A helix that interleaves acidic side chains with aliphatic ones makes conflicting demands on a binding partner. Its nonpolar surface is favorable to bury, but covering that surface also takes water from the neighboring carboxylates, which then need hydrogen bonds or opposite charges in return. Such a helix lies beside a beta strand in the target considered here, a response regulatory domain-containing protein from Pseudomonas.

The target sequence is: METIVVVEDETLVLELLVEILEDFGYHVRAFATADEAWQHIVNRPFPLKLLITDLQMPGDIDGVELVNRVHTRNPETPVIVASGFHGAANSLCDKKVHWLGKPFSMDKLKGICEKLAPPTQA

The binder is a nanobody, with binding loops CDR1, CDR2 and CDR3, and it starts as: EVQLVESGGGLVQPGGSLRLSCAASGFTLSLYYTSWVRQAPGKGLEWIGRIGLLGFTRYNPSLKSLVTISRDNSKNTLYLQMNSLRAEDTATYYCARNKPYYSSRDDWNFEYWGQGTTVTVSS

Residues are numbered sequentially along each chain, not by an antibody scheme. All structures and binding outcomes described here are computed predictions, and none is an experimental measurement.

The first variant changes binder leucine 53 to phenylalanine and leucine 54 to lysine in CDR2, and serine 103 to asparagine in CDR3. It is predicted to bind worse than the starting design. Neither molecule has a reliable placement on the target, so no contact can explain the difference.

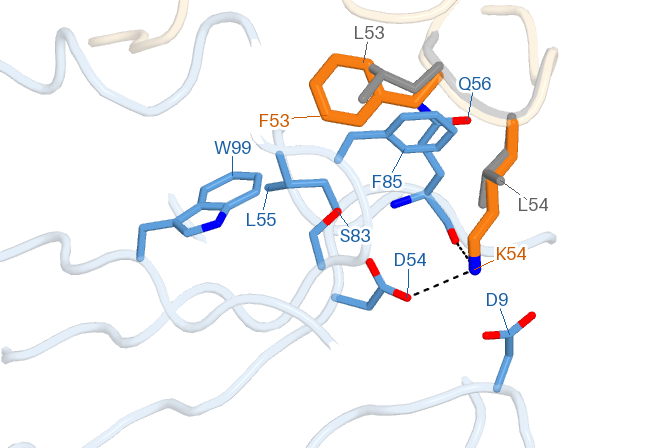
Leucine 53 to phenylalanine and leucine 54 to lysine, with the old binder laid onto the new pose, showing old side chains in gray, new ones in orange and target residues, including Asp54, Phe85 and Trp99, in blue. These views use one predicted model apiece and draw its polar contacts as dashes; some don't hold up in repeat predictions, and the text doesn't count them.

Again from the starting design, leucine 31 to phenylalanine in CDR1 is combined with leucine 54 to phenylalanine in CDR2 and serine 104 to arginine in CDR3. The modelled interaction gets weaker. The added aromatic rings and positive charge leave the binding geometry unresolved.

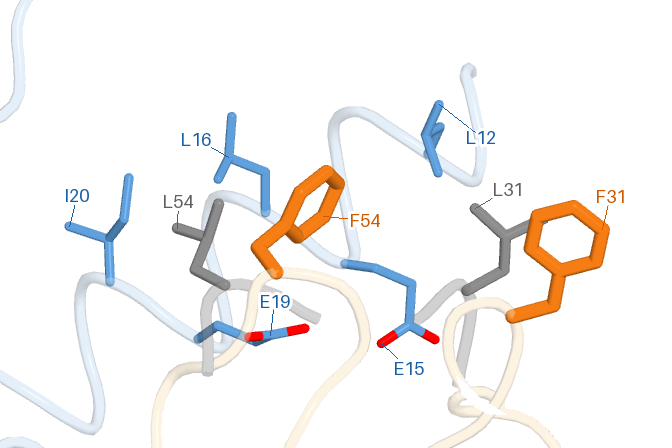
Leucine 31 and leucine 54 to phenylalanine, near target Leu12, Leu16 and Ile20.

Changing leucine 31 to threonine and, in CDR2, phenylalanine 56 to threonine makes the nanobody less likely to bind, by the model. Both replacements trade hydrophobic bulk for a small hydroxyl-bearing side chain, and no dependable pose emerges.

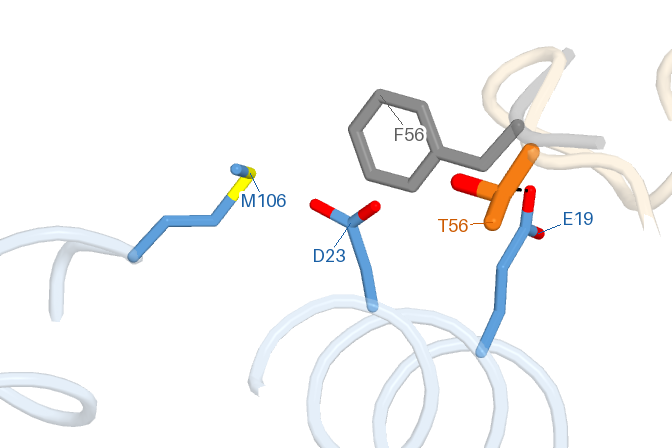
Phenylalanine 56 to threonine, with target Glu19, Asp23 and Met106.

The next variant carries arginine 50 to glycine and glycine 52 to alanine in CDR2, with serine 103 to tyrosine, and is predicted to bind worse. It removes a positive charge and redistributes backbone flexibility, but its placement is too uncertain to show whether either matters.

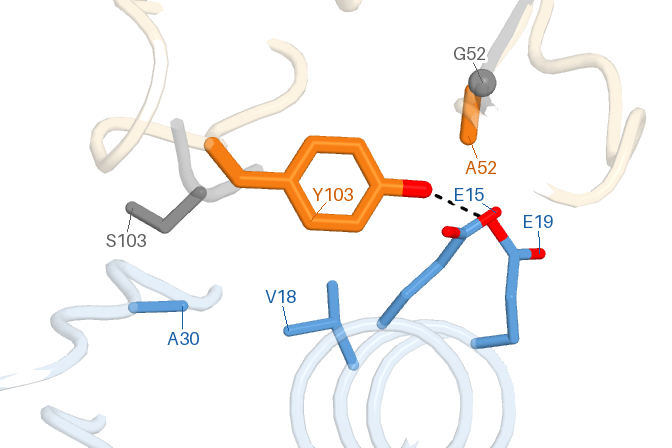
Serine 103 to tyrosine and glycine 52 to alanine near target Glu15, Glu19 and Ala30, with the old binder laid onto the new pose.

With leucine 53 to lysine, leucine 54 to asparagine and, in CDR3, proline 100 to histidine, the modelled interaction weakens. CDR2 loses two aliphatic side chains and CDR3 a backbone constraint, again without a trustworthy complex to interpret.

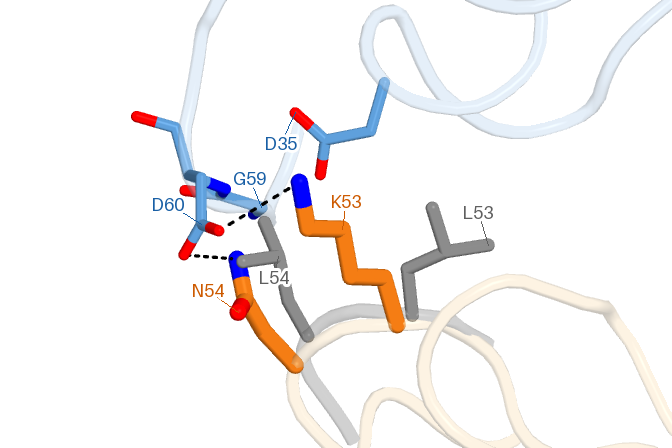
Leucine 53 to lysine and leucine 54 to asparagine near target Asp35, Gly59 and Asp60, with the old binder superimposed on the new pose.

Glycine 55 to asparagine and phenylalanine 56 to histidine, adjacent replacements in CDR2, give a variant predicted to bind worse than the start. The loop becomes more polar, and where it would meet the target remains unclear.

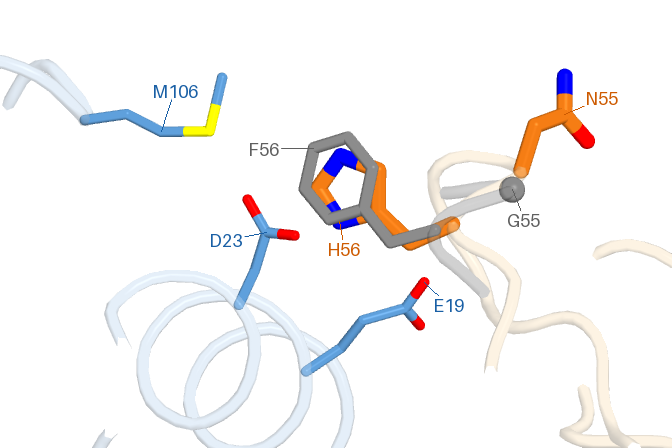
Glycine 55 to asparagine and phenylalanine 56 to histidine, beside target Glu19, Asp23 and Met106.

Pairing phenylalanine 56 to asparagine with serine 103 to valine lowers the modelled likelihood of binding. Valine branches next to the backbone and restricts a loop more than serine does, though without a settled pose the cause of the loss is unknown.

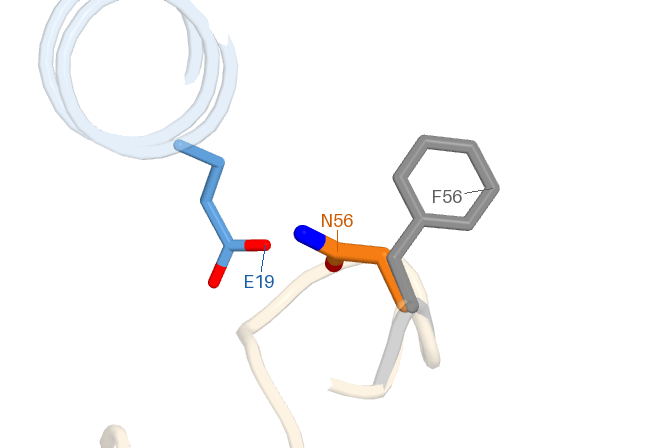
Phenylalanine 56 to asparagine near target Glu19, with the old binder laid onto the new pose.

In CDR3, tyrosine 101 to glutamine together with tyrosine 102 to histidine weakens the modelled interaction. Both new side chains can hydrogen bond and offer less surface than tyrosine, but no contacts can be assigned with confidence.

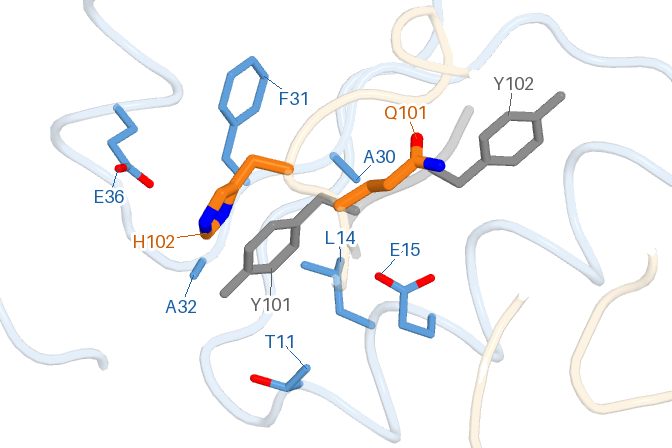
Tyrosine 101 to glutamine and tyrosine 102 to histidine, with target Glu15, Ala30, Phe31 and Glu36.

A variant with phenylalanine 56 to arginine and serine 103 to glycine is predicted to bind worse. Although the target is acidic, the extra positive charge brings no defined pose. The starting sequence remains the best design so far.

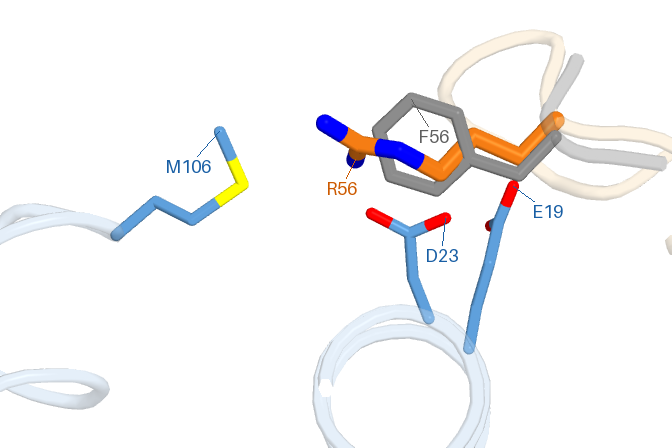
Phenylalanine 56 to arginine, with target Glu19, Asp23 and Met106.

Phenylalanine 56 to isoleucine, serine 103 to glycine and serine 104 to glutamate come next, and this variant is predicted to bind better. The nanobody now takes up a credible position spanning helix and strand. On the helix, binder Ile56 rests against target Glu19 and Asp23 and hydrogen bonds to Glu19 through its backbone. On the strand, binder Gly103 makes a backbone-to-backbone hydrogen bond with target Ala30, while binder Glu104 lies along target Arg29 and forms salt bridges with it and Arg44.

An acidic side chain thus finds a basic patch on a largely acidic protein. Glycine may help the loop approach the strand, but it is also present in the preceding variant and so does not guarantee a gain. The three replacements share the credit, and all are carried forward.

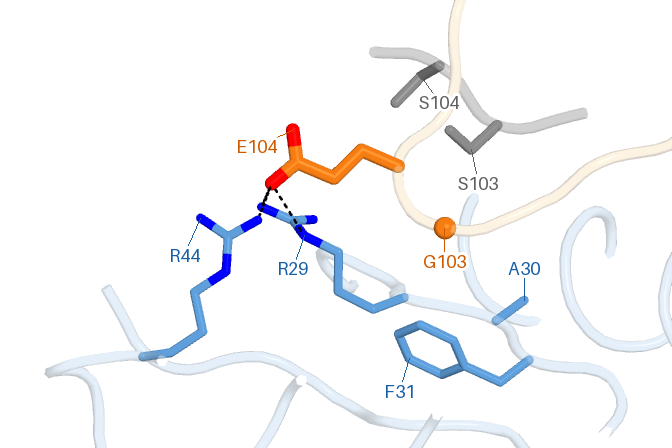
Serine 103 to glycine and serine 104 to glutamate near target Arg29, Ala30 and Arg44, with the old binder laid onto the new pose.

On this background, leucine 31 to asparagine and tyrosine 101 to valine make the modelled interaction stronger. Binder Leu31 only grazes target Leu12, whereas Asn31 sits against it. Binder Tyr101 contacts target Val18 and Ala30 and reaches the backbone of Val28 with a hydrogen bond. Val101 gives up that bond, keeps both nonpolar contacts and a backbone hydrogen bond to target Glu15, and adds packing against Glu15.

Binder Tyr33 also loses a hydrogen bond to the backbone of target Glu19. Closer fit may outweigh the lost bonds, although this variant does not separate the two replacements. Both are kept.

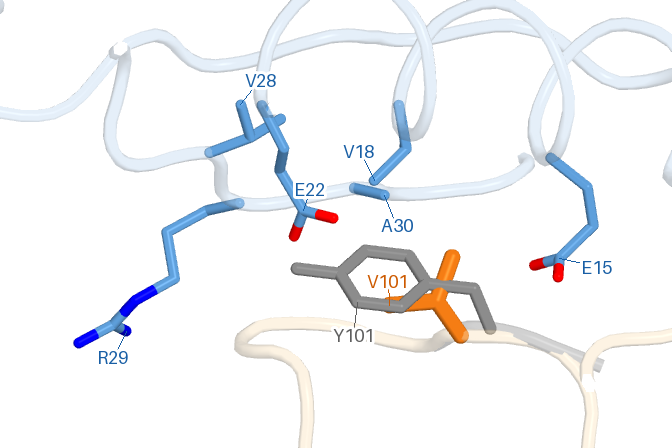
Tyrosine 101 to valine, among target Glu15, Val18, Val28 and Ala30.

Combining tyrosine 33 to arginine in CDR1, glycine 52 to aspartate and valine 101 to isoleucine yields a variant predicted to bind far worse, and the reliable pose disappears. In the best design so far, binder Tyr33 leans on target Glu19, Gly52 just reaches the same residue, and Val101 fits between helix and strand. An aspartate so close to Glu19 could be repelled, but losing the ring or enlarging residue 101 could also be responsible. None of these replacements is retained.

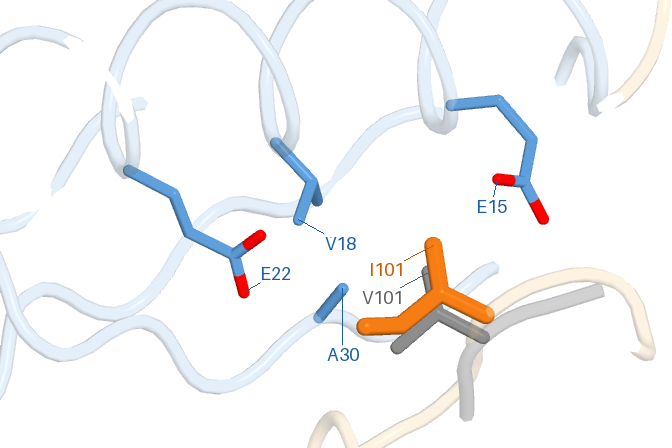
Valine 101 to isoleucine, with target Glu15, Val18, Glu22 and Ala30.

The single replacement tyrosine 102 to asparagine makes the nanobody more likely to bind, by the model. Binder Tyr102 packs against target Phe31 and Glu36 and hydrogen bonds to the latter, while Asn102 merely brushes those residues and Ala30. The contacts do not explain the gain. One possibility is that a smaller side chain lets the neighboring loop residues settle more comfortably. Asn102 joins the best design so far.

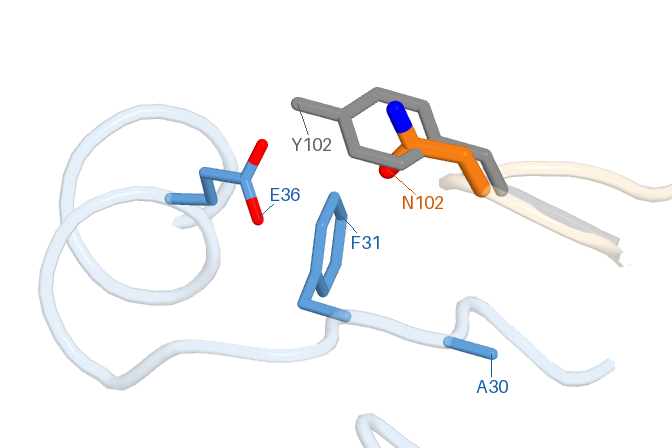
Tyrosine 102 to asparagine, beside target Ala30, Phe31 and Glu36.

Threonine 34 to methionine, in CDR1, leaves predicted binding essentially unchanged. Neither side chain makes a persistent contact with the target, which is consistent with the neutral result. Threonine stays.

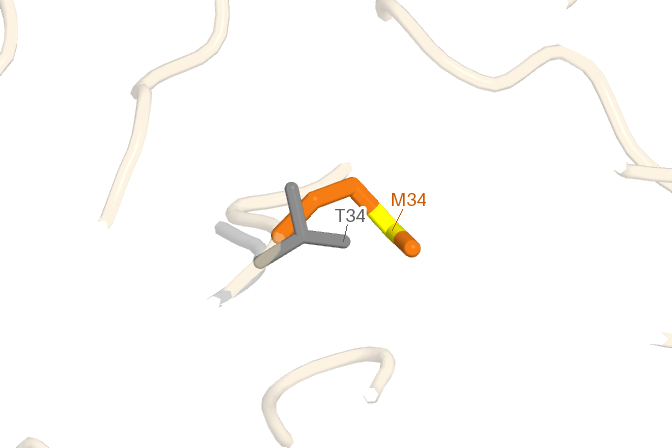
Threonine 34 to methionine, with no target residue near enough to be drawn.

With tyrosine 33 to serine and leucine 54 to phenylalanine, the modelled interaction is about as strong as before. Binder Ser33 no longer reaches target Glu19. Binder Phe54 also stops packing against Glu19, but like leucine it covers target Leu16 and Ile20 and keeps its backbone hydrogen bond to Glu19. Binder Gly55 gains another backbone bond to that glutamate, and Pro100 takes over from Val101 in packing against target Glu15. Gains and losses appear to offset each other, and the variant is not carried forward.

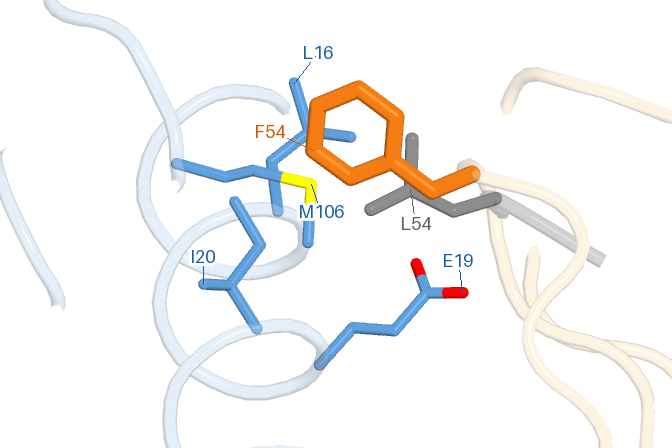
Leucine 54 to phenylalanine, with target Leu16, Glu19, Ile20 and Met106.

Valine 101 to tyrosine restores the starting residue at that position, and the modelled interaction gets much weaker. The backbone hydrogen bond to target Glu15 and the contact with Ala30 survive. The tyrosine also meets target Val18 and Arg29 and bonds to the Val28 backbone, but valine's packing against Glu15 is lost.

Because this replacement is made alone, it shows that the model prefers valine to tyrosine here despite tyrosine's additional contacts. A plausible inference is that the long aromatic side chain can be accommodated between helix and strand only at a cost to the fit of the loop.

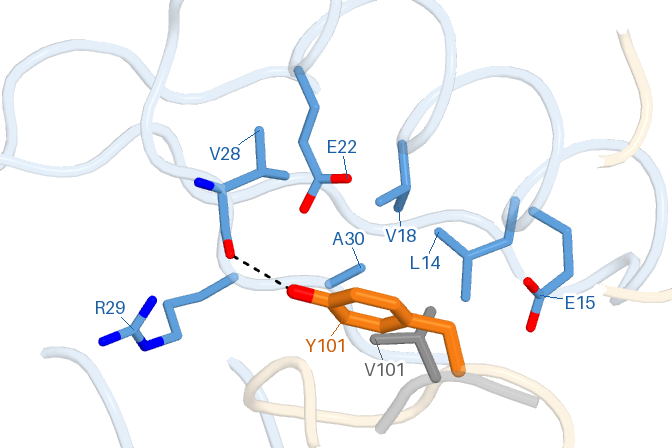
Valine 101 to tyrosine, among target Glu15, Val18, Val28, Arg29 and Ala30.

Valine 101 to histidine, together with arginine 105 to tyrosine in CDR3, is predicted to worsen binding. Binder His101 keeps the backbone bond and packing with target Glu15, adds a side-chain hydrogen bond to it, and touches Val18 in place of Ala30. Binder Tyr33 regains its bond to the target Glu19 backbone. However, the salt bridge between binder Arg105 and Glu15 is gone, and Tyr105 lies against target Glu22 instead. The lost charge pair, the ring at position 101, or both may outweigh the new hydrogen bonds. Val101 and Arg105 remain.

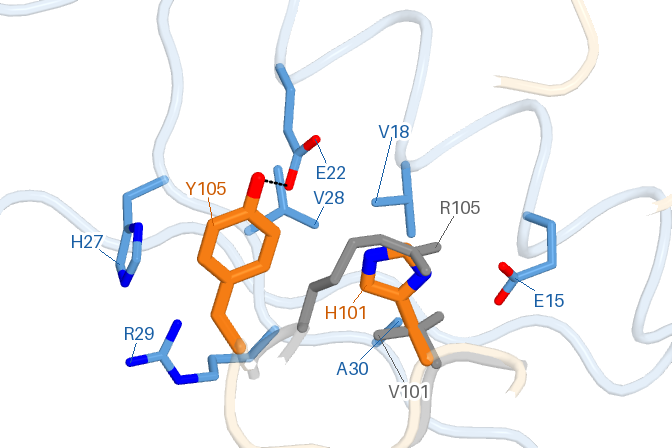
Valine 101 to histidine and arginine 105 to tyrosine, with target Glu15, Val18, Glu22 and Ala30.

Arginine 50 to lysine and glutamate 104 to aspartate both preserve charge, and the variant is less likely to bind, by the model. Binder Asp104 retains the packing and salt bridge with target Arg29. Binder Lys50, in contrast, scarcely reaches target Glu22, with which Arg50 forms a salt bridge. Arginine's longer reach and broad guanidinium group may be needed there, although a cost from shortening residue 104 cannot be excluded. Neither replacement is kept.

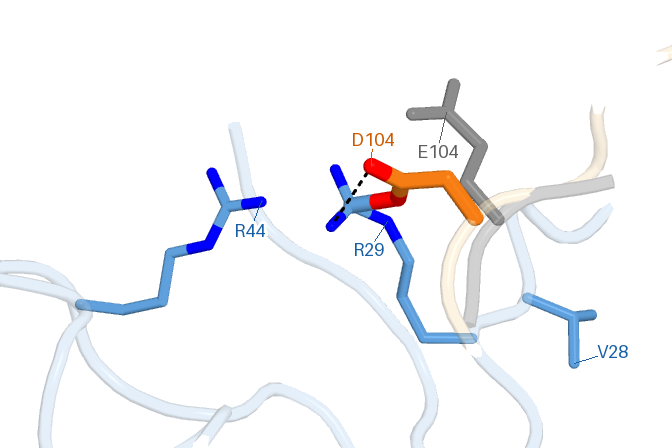
Glutamate 104 to aspartate, with target Val28, Arg29 and Arg44.

The best design overall carries leucine 31 to asparagine, phenylalanine 56 to isoleucine, tyrosine 101 to valine, tyrosine 102 to asparagine, serine 103 to glycine and serine 104 to glutamate. It is predicted to bind far better than the starting nanobody, with moderate confidence in the modelled interface.

Its sequence is: EVQLVESGGGLVQPGGSLRLSCAASGFTLSNYYTSWVRQAPGKGLEWIGRIGLLGITRYNPSLKSLVTISRDNSKNTLYLQMNSLRAEDTATYYCARNKPVNGERDDWNFEYWGQGTTVTVSS

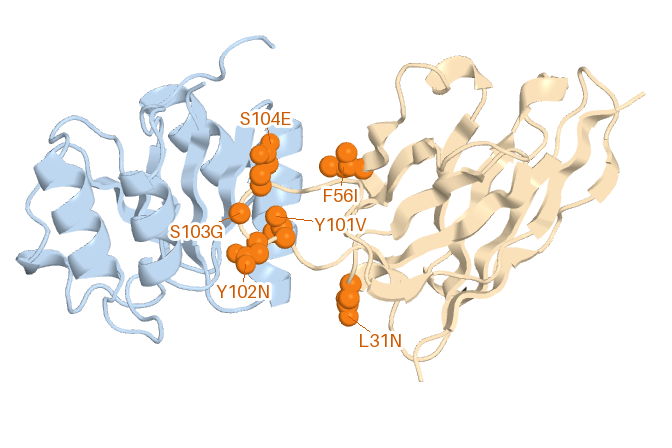
The whole final complex, with the target in pale blue, the binder in pale orange and the side chains that differ from the start as orange spheres.

The predictions favor a binder that engages the helix and the adjacent strand together. Along the helix, nonpolar side chains at binder positions 53 and 54 cover target Leu16 and Ile20, Ile56 lies against Glu19 and Asp23, and the backbones of all three binder residues hydrogen bond to Glu19. Binder Asn31 and Pro100 meet target Leu12 and Thr11, respectively. In CDR3, the favored arrangement has a compact valine at 101 against target Glu15 and Ala30, asparagine in preference to tyrosine at 102, and glycine at 103 pairing with the strand backbone.

Charge is best matched locally in these models, with binder arginines at 50 and 105 for target Glu22 and Glu15, and an acidic residue at 104 for target Arg29. The clearest thing to avoid is tyrosine at 101, followed by tyrosine at 102. With less certainty, because the replacements come in groups, the predictions also disfavor giving up either arginine or placing an acidic side chain at binder position 52, next to target Glu19.